Designing a minibinder against a Methylobacterium DUF6894 protein

A glutamine on one of the target's helices sits amid a largely hydrophobic surface, offering an amide that can both donate and accept hydrogen bonds. The target is a DUF6894 domain-containing protein from Methylobacterium, and the binder is a 67-residue minibinder that lays four strands against it.

Target sequence: MPRFFGHMHTPAGIEVDRTGLEFPSFEAAYLAICQCIMEIMSEADVRKILPERCWFEITDAAGRCLMKVPFAEAVEQALRALRDAARR

Starting binder: GKKYKLKLQLVVREVNDRNEFVQNYILLDEDDNVVEEASESFYSPPDPPVDPDTYEVETSVLDVELD

All structures here are computed, as is every judgment of stronger, weaker or unchanged binding; nothing is measured. The glutamine is the target's Gln35. Substitutions are always in the binder, and each mutant is compared with the parent sequence, the best design up to that point.

Glu58, on the binder's fourth strand, hydrogen-bonds through its backbone to target Gln35 and lies near target Glu39. Is the glutamate 58 to leucine mutant predicted to outperform the parent sequence?

Result: Yes, it outperforms, and Leu58 is carried forward. The leucine packs against Gln35, and removing a negative charge beside Glu39 probably relieves repulsion.

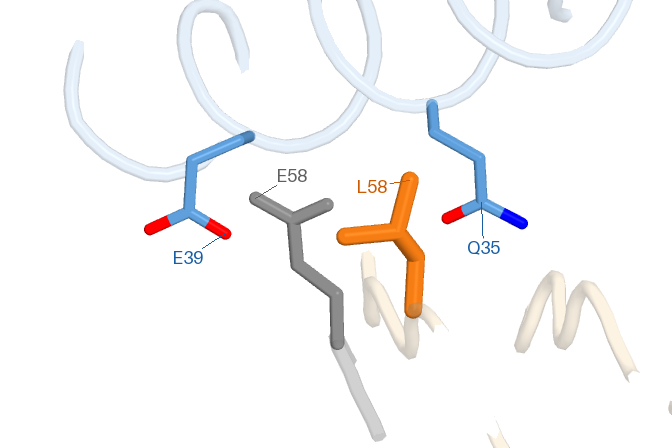
Glutamate 58 to leucine near target Gln35 and Glu39, with the old side chain gray, the new one orange and target residues blue. The close-ups each come from a single predicted structure, whose polar contacts are dashed; the text goes by what most predictions agree on, which may be fewer bonds.

Gln9, on the first strand, only grazes target Gln35. What happens to predicted binding with glutamine 9 to threonine?

Result: It gets weaker, so the parent stays. Threonine makes equally little contact, and the interface offers no explanation.

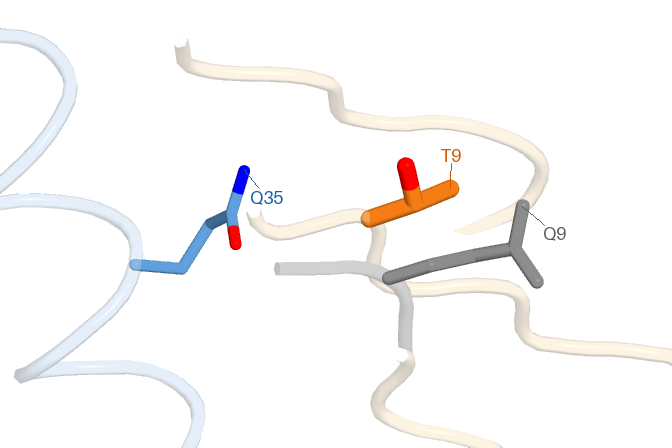
Glutamine 9 to threonine beside target Gln35.

Neighboring Leu8 packs against target Met38 and makes a backbone hydrogen bond to target Gln35. Is leucine 8 to methionine, together with glutamine 9 to threonine, expected to increase affinity?

Result: No, a decrease is expected. Met8 touches Gln35 and Met38, but the hydrogen bonds to Gln35 from binder positions 8, 23 and 60 disappear. Thr9 is unfavorable alone, so methionine need not be the cause.

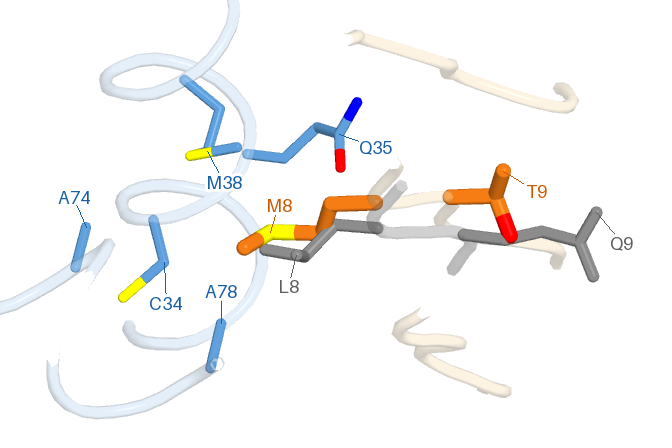
Leucine 8 to methionine and glutamine 9 to threonine near target Gln35 and Met38.

Tyr25, on the second strand, rests on target Ala78, Ala81 and Leu82, while Phe42, on the third, meets target Glu27, Ala28 and Leu31. Do tyrosine 25 to valine and phenylalanine 42 to alanine make a better binder in the model?

Result: Yes, they do, and both join the parent sequence. Val25 keeps Ala78 and Leu82, and Ala42 keeps the ring's partners. Binder Leu10 gains contact with target Ala32 and a backbone hydrogen bond to Gln35, although binder Gln23 and Ser60 lose bonds to that glutamine. Smaller side chains may let the sheet settle closer, but their separate effects are unknown.

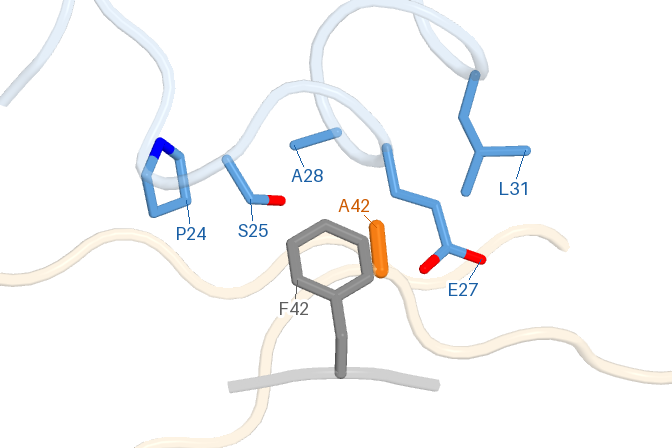
Phenylalanine 42 to alanine near target Glu27, Ala28 and Leu31.

Leu10 now covers target Leu31, Ala32 and Gln35. Third-strand Glu36 lies against target Leu82 and Ala86, and fourth-strand Leu62 against target Met38 and Met41. With leucine 10 to methionine, glutamate 36 to phenylalanine and leucine 62 to isoleucine, is predicted binding worse?

Result: Yes, far worse. The model cannot place the binder reliably, so there are no new contacts to interpret and no single substitution to blame.

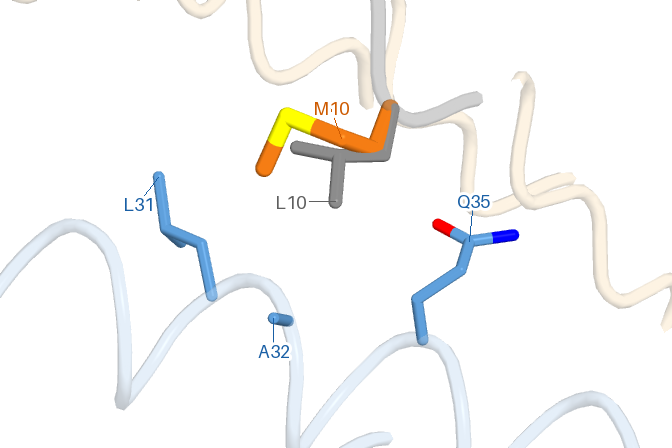
Leucine 10 to methionine, overlaid on the earlier pose, near target Leu31, Ala32 and Gln35.

What is the computed verdict on glutamate 36 to phenylalanine alone, at its site beside target Leu82 and Ala86?

Result: Strongly unfavorable, again without a dependable pose. This substitution could by itself account for the previous loss. Despite the hydrophobic neighbors, a rigid ring may not fit where a flexible side chain can turn its charge toward water.

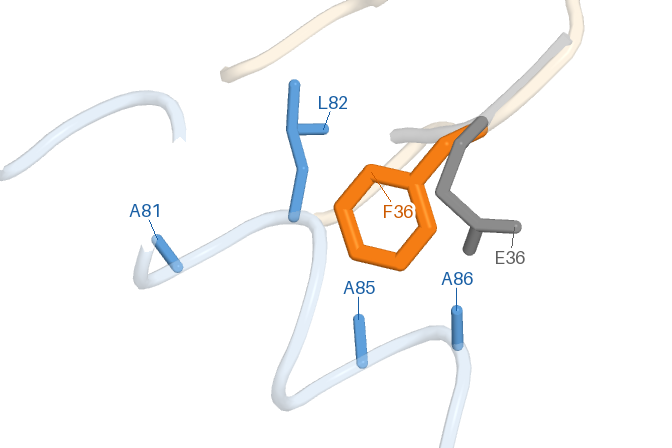
Glutamate 36 to phenylalanine, overlaid on the earlier pose, near target Leu82 and Ala86.

Ala38, on the binder's third strand, touches target Ala81 and Leu82. Ser60, on the fourth, hydrogen-bonds to target Gln35 and Glu39 and touches target Met38. Should alanine 38 to leucine plus serine 60 to leucine outperform the parent in the model?

Result: No, the mutant underperforms by a wide margin and has no trustworthy placement. Both substitutions add bulk against a helix, and either could hold the sheet away.

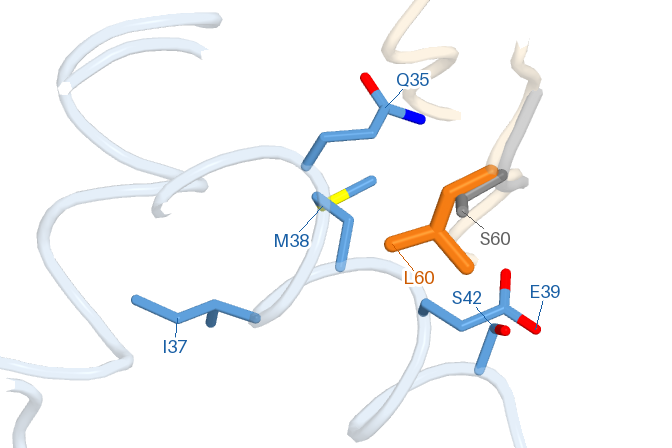
Serine 60 to leucine, overlaid on the earlier pose, near target Gln35, Met38 and Glu39.

Gln23, on the second strand, packs against target Leu31. How does modelled binding respond to glutamine 23 to glutamate?

Result: It becomes much weaker. The Leu31 contact remains, but hydrogen bonds from binder Leu10 to target Gln35 and from binder Ser60 to target Glu39 are lost. The two side chains are nearly the same shape, so the likely cost is a partly buried charge beside a hydrophobic residue.

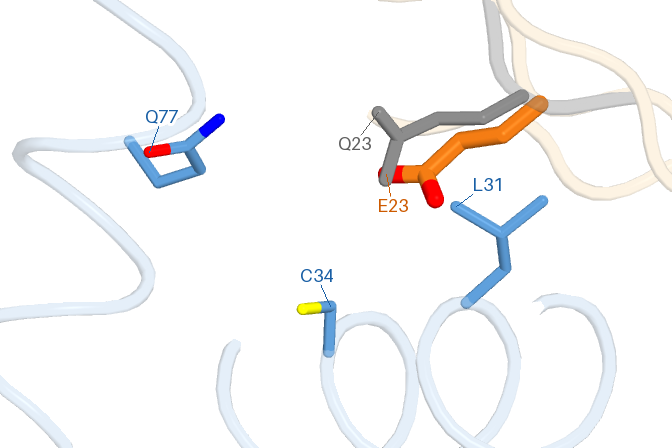
Glutamine 23 to glutamate near target Leu31, Cys34 and Gln77.

On the same strand, Phe21 contacts target Phe23, Pro24 and Ala28, and Leu27 contacts target Leu82. Leu62 meets the target's Met38 and Met41. Are phenylalanine 21 to lysine, leucine 27 to phenylalanine and leucine 62 to isoleucine together expected to raise affinity?

Result: No, a large drop is expected, and the binder's position becomes uncertain. Putting a charge on the nonpolar patch under Phe21 is one plausible cause, though it is not isolated.

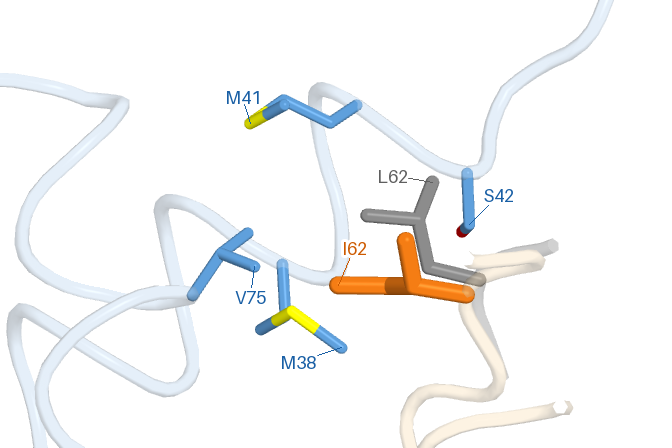
Leucine 62 to isoleucine, overlaid on the earlier pose, near target Met38 and Met41.

Leu10 and Ser60 both hydrogen-bond to target Gln35, the former also packing on target Leu31 and Ala32. Do leucine 10 to lysine and serine 60 to leucine yield a better predicted binder?

Result: No, a far worse one, with no credible complex. Lysine brings charge to a hydrophobic contact and leucine may crowd the helix; either could be responsible.

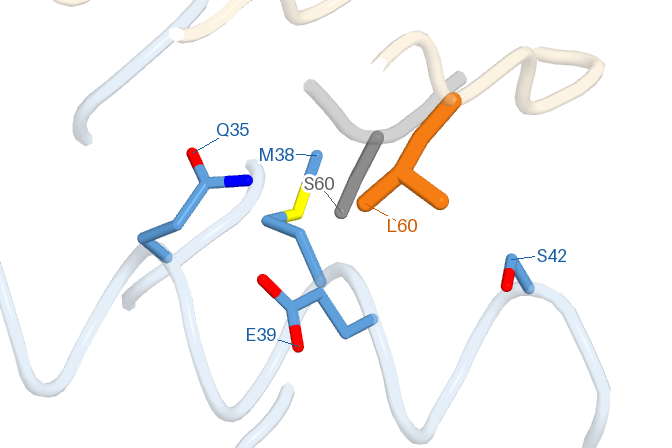
Serine 60 to leucine near target Gln35, Met38, Glu39 and Ser42.

Leu8 lies against target Gln35 and Met38, with its backbone bonded to the glutamine. Is the leucine 8 to tyrosine mutant predicted to bind worse than the parent?

Result: Yes, much worse. Tyrosine reaches further, to target Cys34 and Ala78, but its backbone bond goes, as do the binder Ser60 bond to target Glu39 and the binder Leu62 contact with Met38. The ring seems to gain local contacts by displacing the neighboring strand.

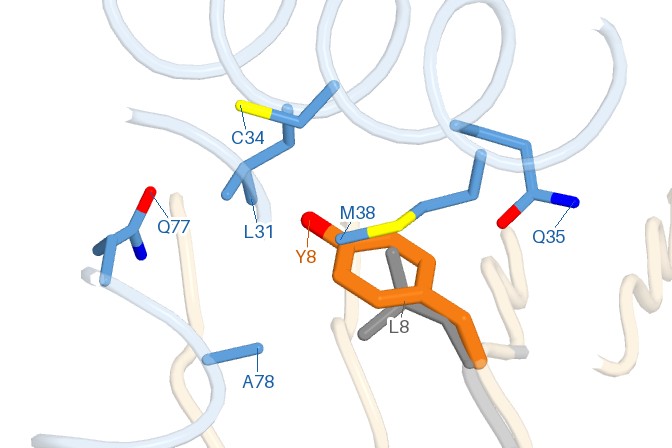
Leucine 8 to tyrosine near target Cys34, Gln35, Met38 and Ala78.

Ser60 faces target Gln35, Met38 and Glu39, while Leu66, near the binder's end, touches target Leu79. What is the model's verdict on serine 60 to isoleucine with leucine 66 to isoleucine?

Result: Very unfavorable, and no reliable pose emerges. Every mutant with a bulky residue at 60 behaves this way, suggesting a cramped site, although each carries a second substitution.

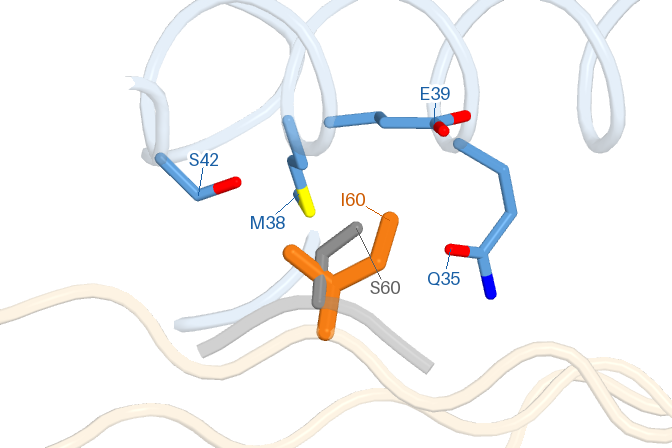
Serine 60 to isoleucine near target Gln35, Met38 and Glu39.

Leu6, on the first strand, fits among target Met38, Val75, Ala78 and Leu79. Does leucine 6 to isoleucine outperform the parent in predicted binding?

Result: No, it underperforms. Isoleucine keeps Met38 and Leu79 but loses Val75 and Ala78. Branching nearer the backbone probably fills this hollow less well, despite the equal size.

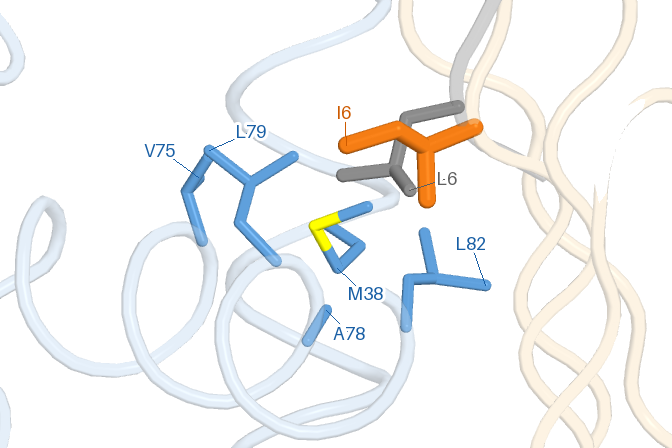
Leucine 6 to isoleucine near target Met38, Val75, Ala78 and Leu79.

Phe21 covers target Phe23, Pro24 and Ala28. What happens to computed binding with phenylalanine 21 to serine?

Result: It weakens. Serine merely brushes Ala28, so the likely cost is the lost packing against the phenylalanine and proline rings of the target's loop.

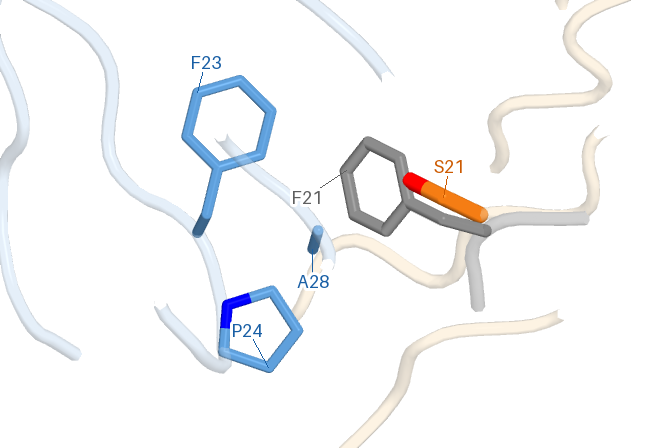
Phenylalanine 21 to serine near target Phe23, Pro24 and Ala28.

Leu8 contacts target Gln35 and Met38, Gln9 skims Gln35, and Gln23 touches target Leu31. Is higher affinity expected from leucine 8 to phenylalanine, glutamine 9 to threonine and glutamine 23 to methionine?

Result: No, a steep decrease is expected. Phe8 packs on Met38 and target Ala78, and Met23 stays on Leu31, but binder positions 8 and 10 lose their backbone bonds to Gln35. The resemblance to the Tyr8 mutant suggests a poorly fitting ring, though the other substitutions may contribute.

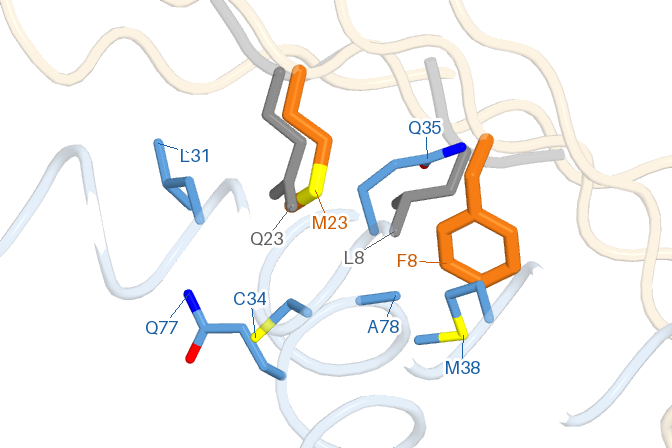
Leucine 8 to phenylalanine and glutamine 23 to methionine near target Leu31, Gln35, Met38 and Ala78.

Leu6 occupies the hollow lined by target Met38, Val75, Ala78 and Leu79, and Tyr43, in a binder loop, rests on target Pro24. Do leucine 6 to valine and tyrosine 43 to histidine improve the binder in the model?

Result: No, they make it far worse. Val6 retains only Met38, and His43 just grazes target Ser25. Minor packing gains elsewhere do not compensate. As with isoleucine, reduced reach at position 6 probably matters, but histidine may share the blame.

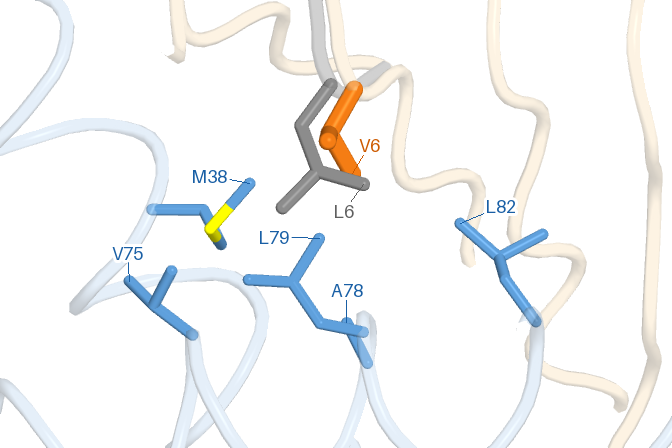
Leucine 6 to valine near target Met38, Val75, Ala78 and Leu79.

Leu8 and Leu62 both pack on target Met38, with Leu8 also at target Gln35 and Leu62 at target Met41. Is predicted binding worse with leucine 8 to methionine and leucine 62 to valine?

Result: No, it is about equivalent, and the parent is retained. Met8 keeps the backbone bond to Gln35 and adds target Cys34, while Val62 adds target Ser42. Binder Leu27 leaves target Leu82 and binder Ser60 loses its bond to target Glu39, so gains and losses may cancel.

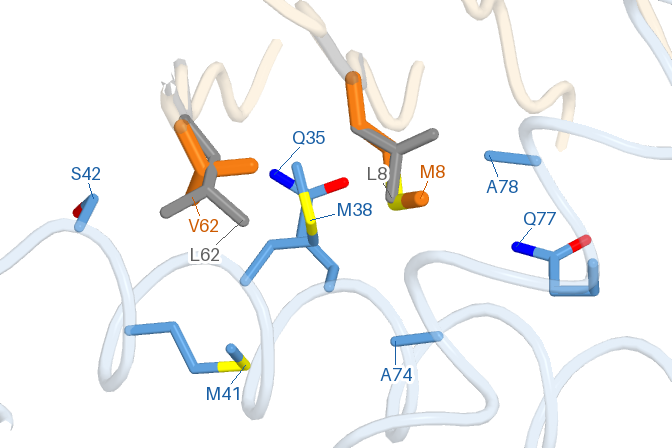
Leucine 8 to methionine and leucine 62 to valine near target Gln35, Met38, Met41 and Ser42.

Leu8 and Ser60 each touch target Met38 and hydrogen-bond to target Gln35, which Gln9 skims; Ser60 also bonds to target Glu39. What is the computed verdict on leucine 8 to methionine, glutamine 9 to threonine and serine 60 to alanine?

Result: Strongly favorable, and all three enter the parent sequence. Met8 preserves leucine's contacts, Thr9 stays peripheral, and Ala60 packs on Met38 and Glu39. Binder Leu10 and Leu58 lose backbone bonds to Gln35, but the Tyr43 backbone bonds to target Ser25, and binder Pro45 and Val50 meet target Pro24. A small nonpolar residue at 60 may seat the sheet better. However, the earlier Met8 and Thr9 pair had a different parent, so alanine's effect is not isolated.

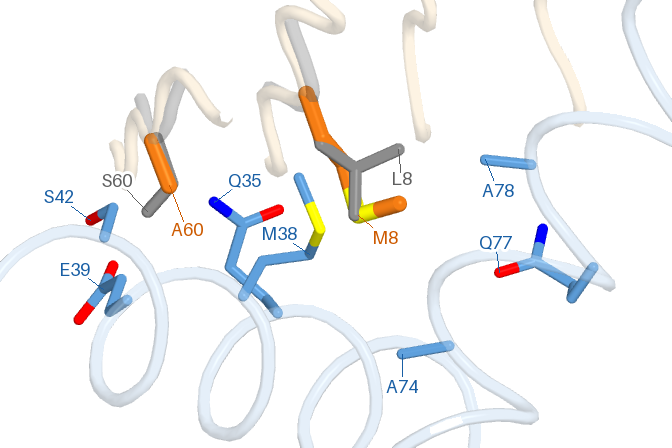
Leucine 8 to methionine and serine 60 to alanine near target Gln35, Met38 and Glu39.

Met8 now lies on target Gln35 and Met38, and Val25 on target Ala78 and Leu82. Is a mutant with methionine 8 to leucine and valine 25 to tyrosine predicted to outperform the parent?

Result: No, it falls far short. Leu8 keeps the backbone bond but stops packing on Gln35, and Tyr25 adds target Ala81. Binder Phe21 loses target Phe23, and hydrogen bonds from binder Gln23 to target Gln77 and binder Tyr43 to target Ser25 vanish. The tyrosine may prop the sheet away, although the two reversions cannot be separated.

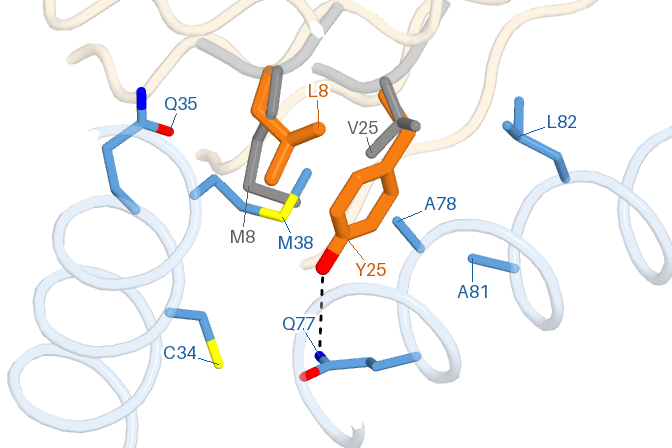
Methionine 8 to leucine and valine 25 to tyrosine near target Gln35, Met38, Ala78 and Leu82.

The best design overall carries Met8, Thr9, Val25, Ala42, Leu58 and Ala60. It has a confidently modelled interface and is predicted to bind far better than the start.

Final binder: GKKYKLKMTLVVREVNDRNEFVQNVILLDEDDNVVEEASESAYSPPDPPVDPDTYEVLTAVLDVELD

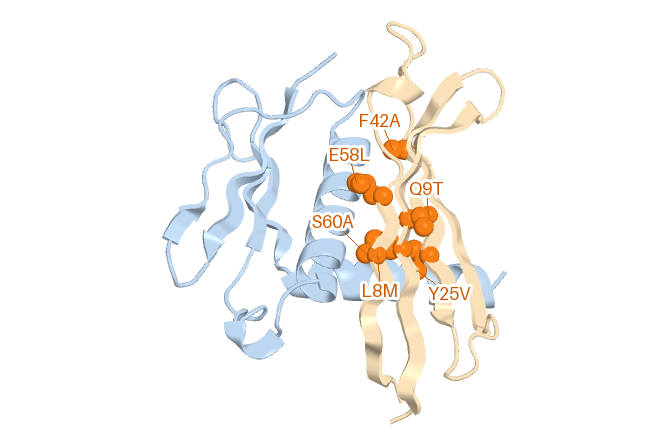
The final complex, with the target pale blue, the binder pale orange and side chains that differ from the start as orange spheres.

The predictions favor a sheet lying close to the target's helices, centered on Gln35 and Met38. At binder position 8 they favor a nonaromatic hydrophobic side chain, methionine in the best design, with a backbone bond to Gln35. They favor leucine at 6 for the hollow by target Met38 and Ala78, phenylalanine at 21 over target Phe23 and Pro24, neutral glutamine at 23, and leucine rather than glutamate at 58, near target Glu39. Small residues at 25, 42 and 60 look helpful, though that evidence comes from combined substitutions. Leucines at 10, 27, 62 and 66 complete the hydrophobic face, but none is varied alone.

The predictions disfavor rings at 8 and 36, negative charge at 23, side chains branched near the backbone at 6 and, less certainly, bulk at 60. On this target, a larger side chain that touches more residues can cost contacts elsewhere along the sheet.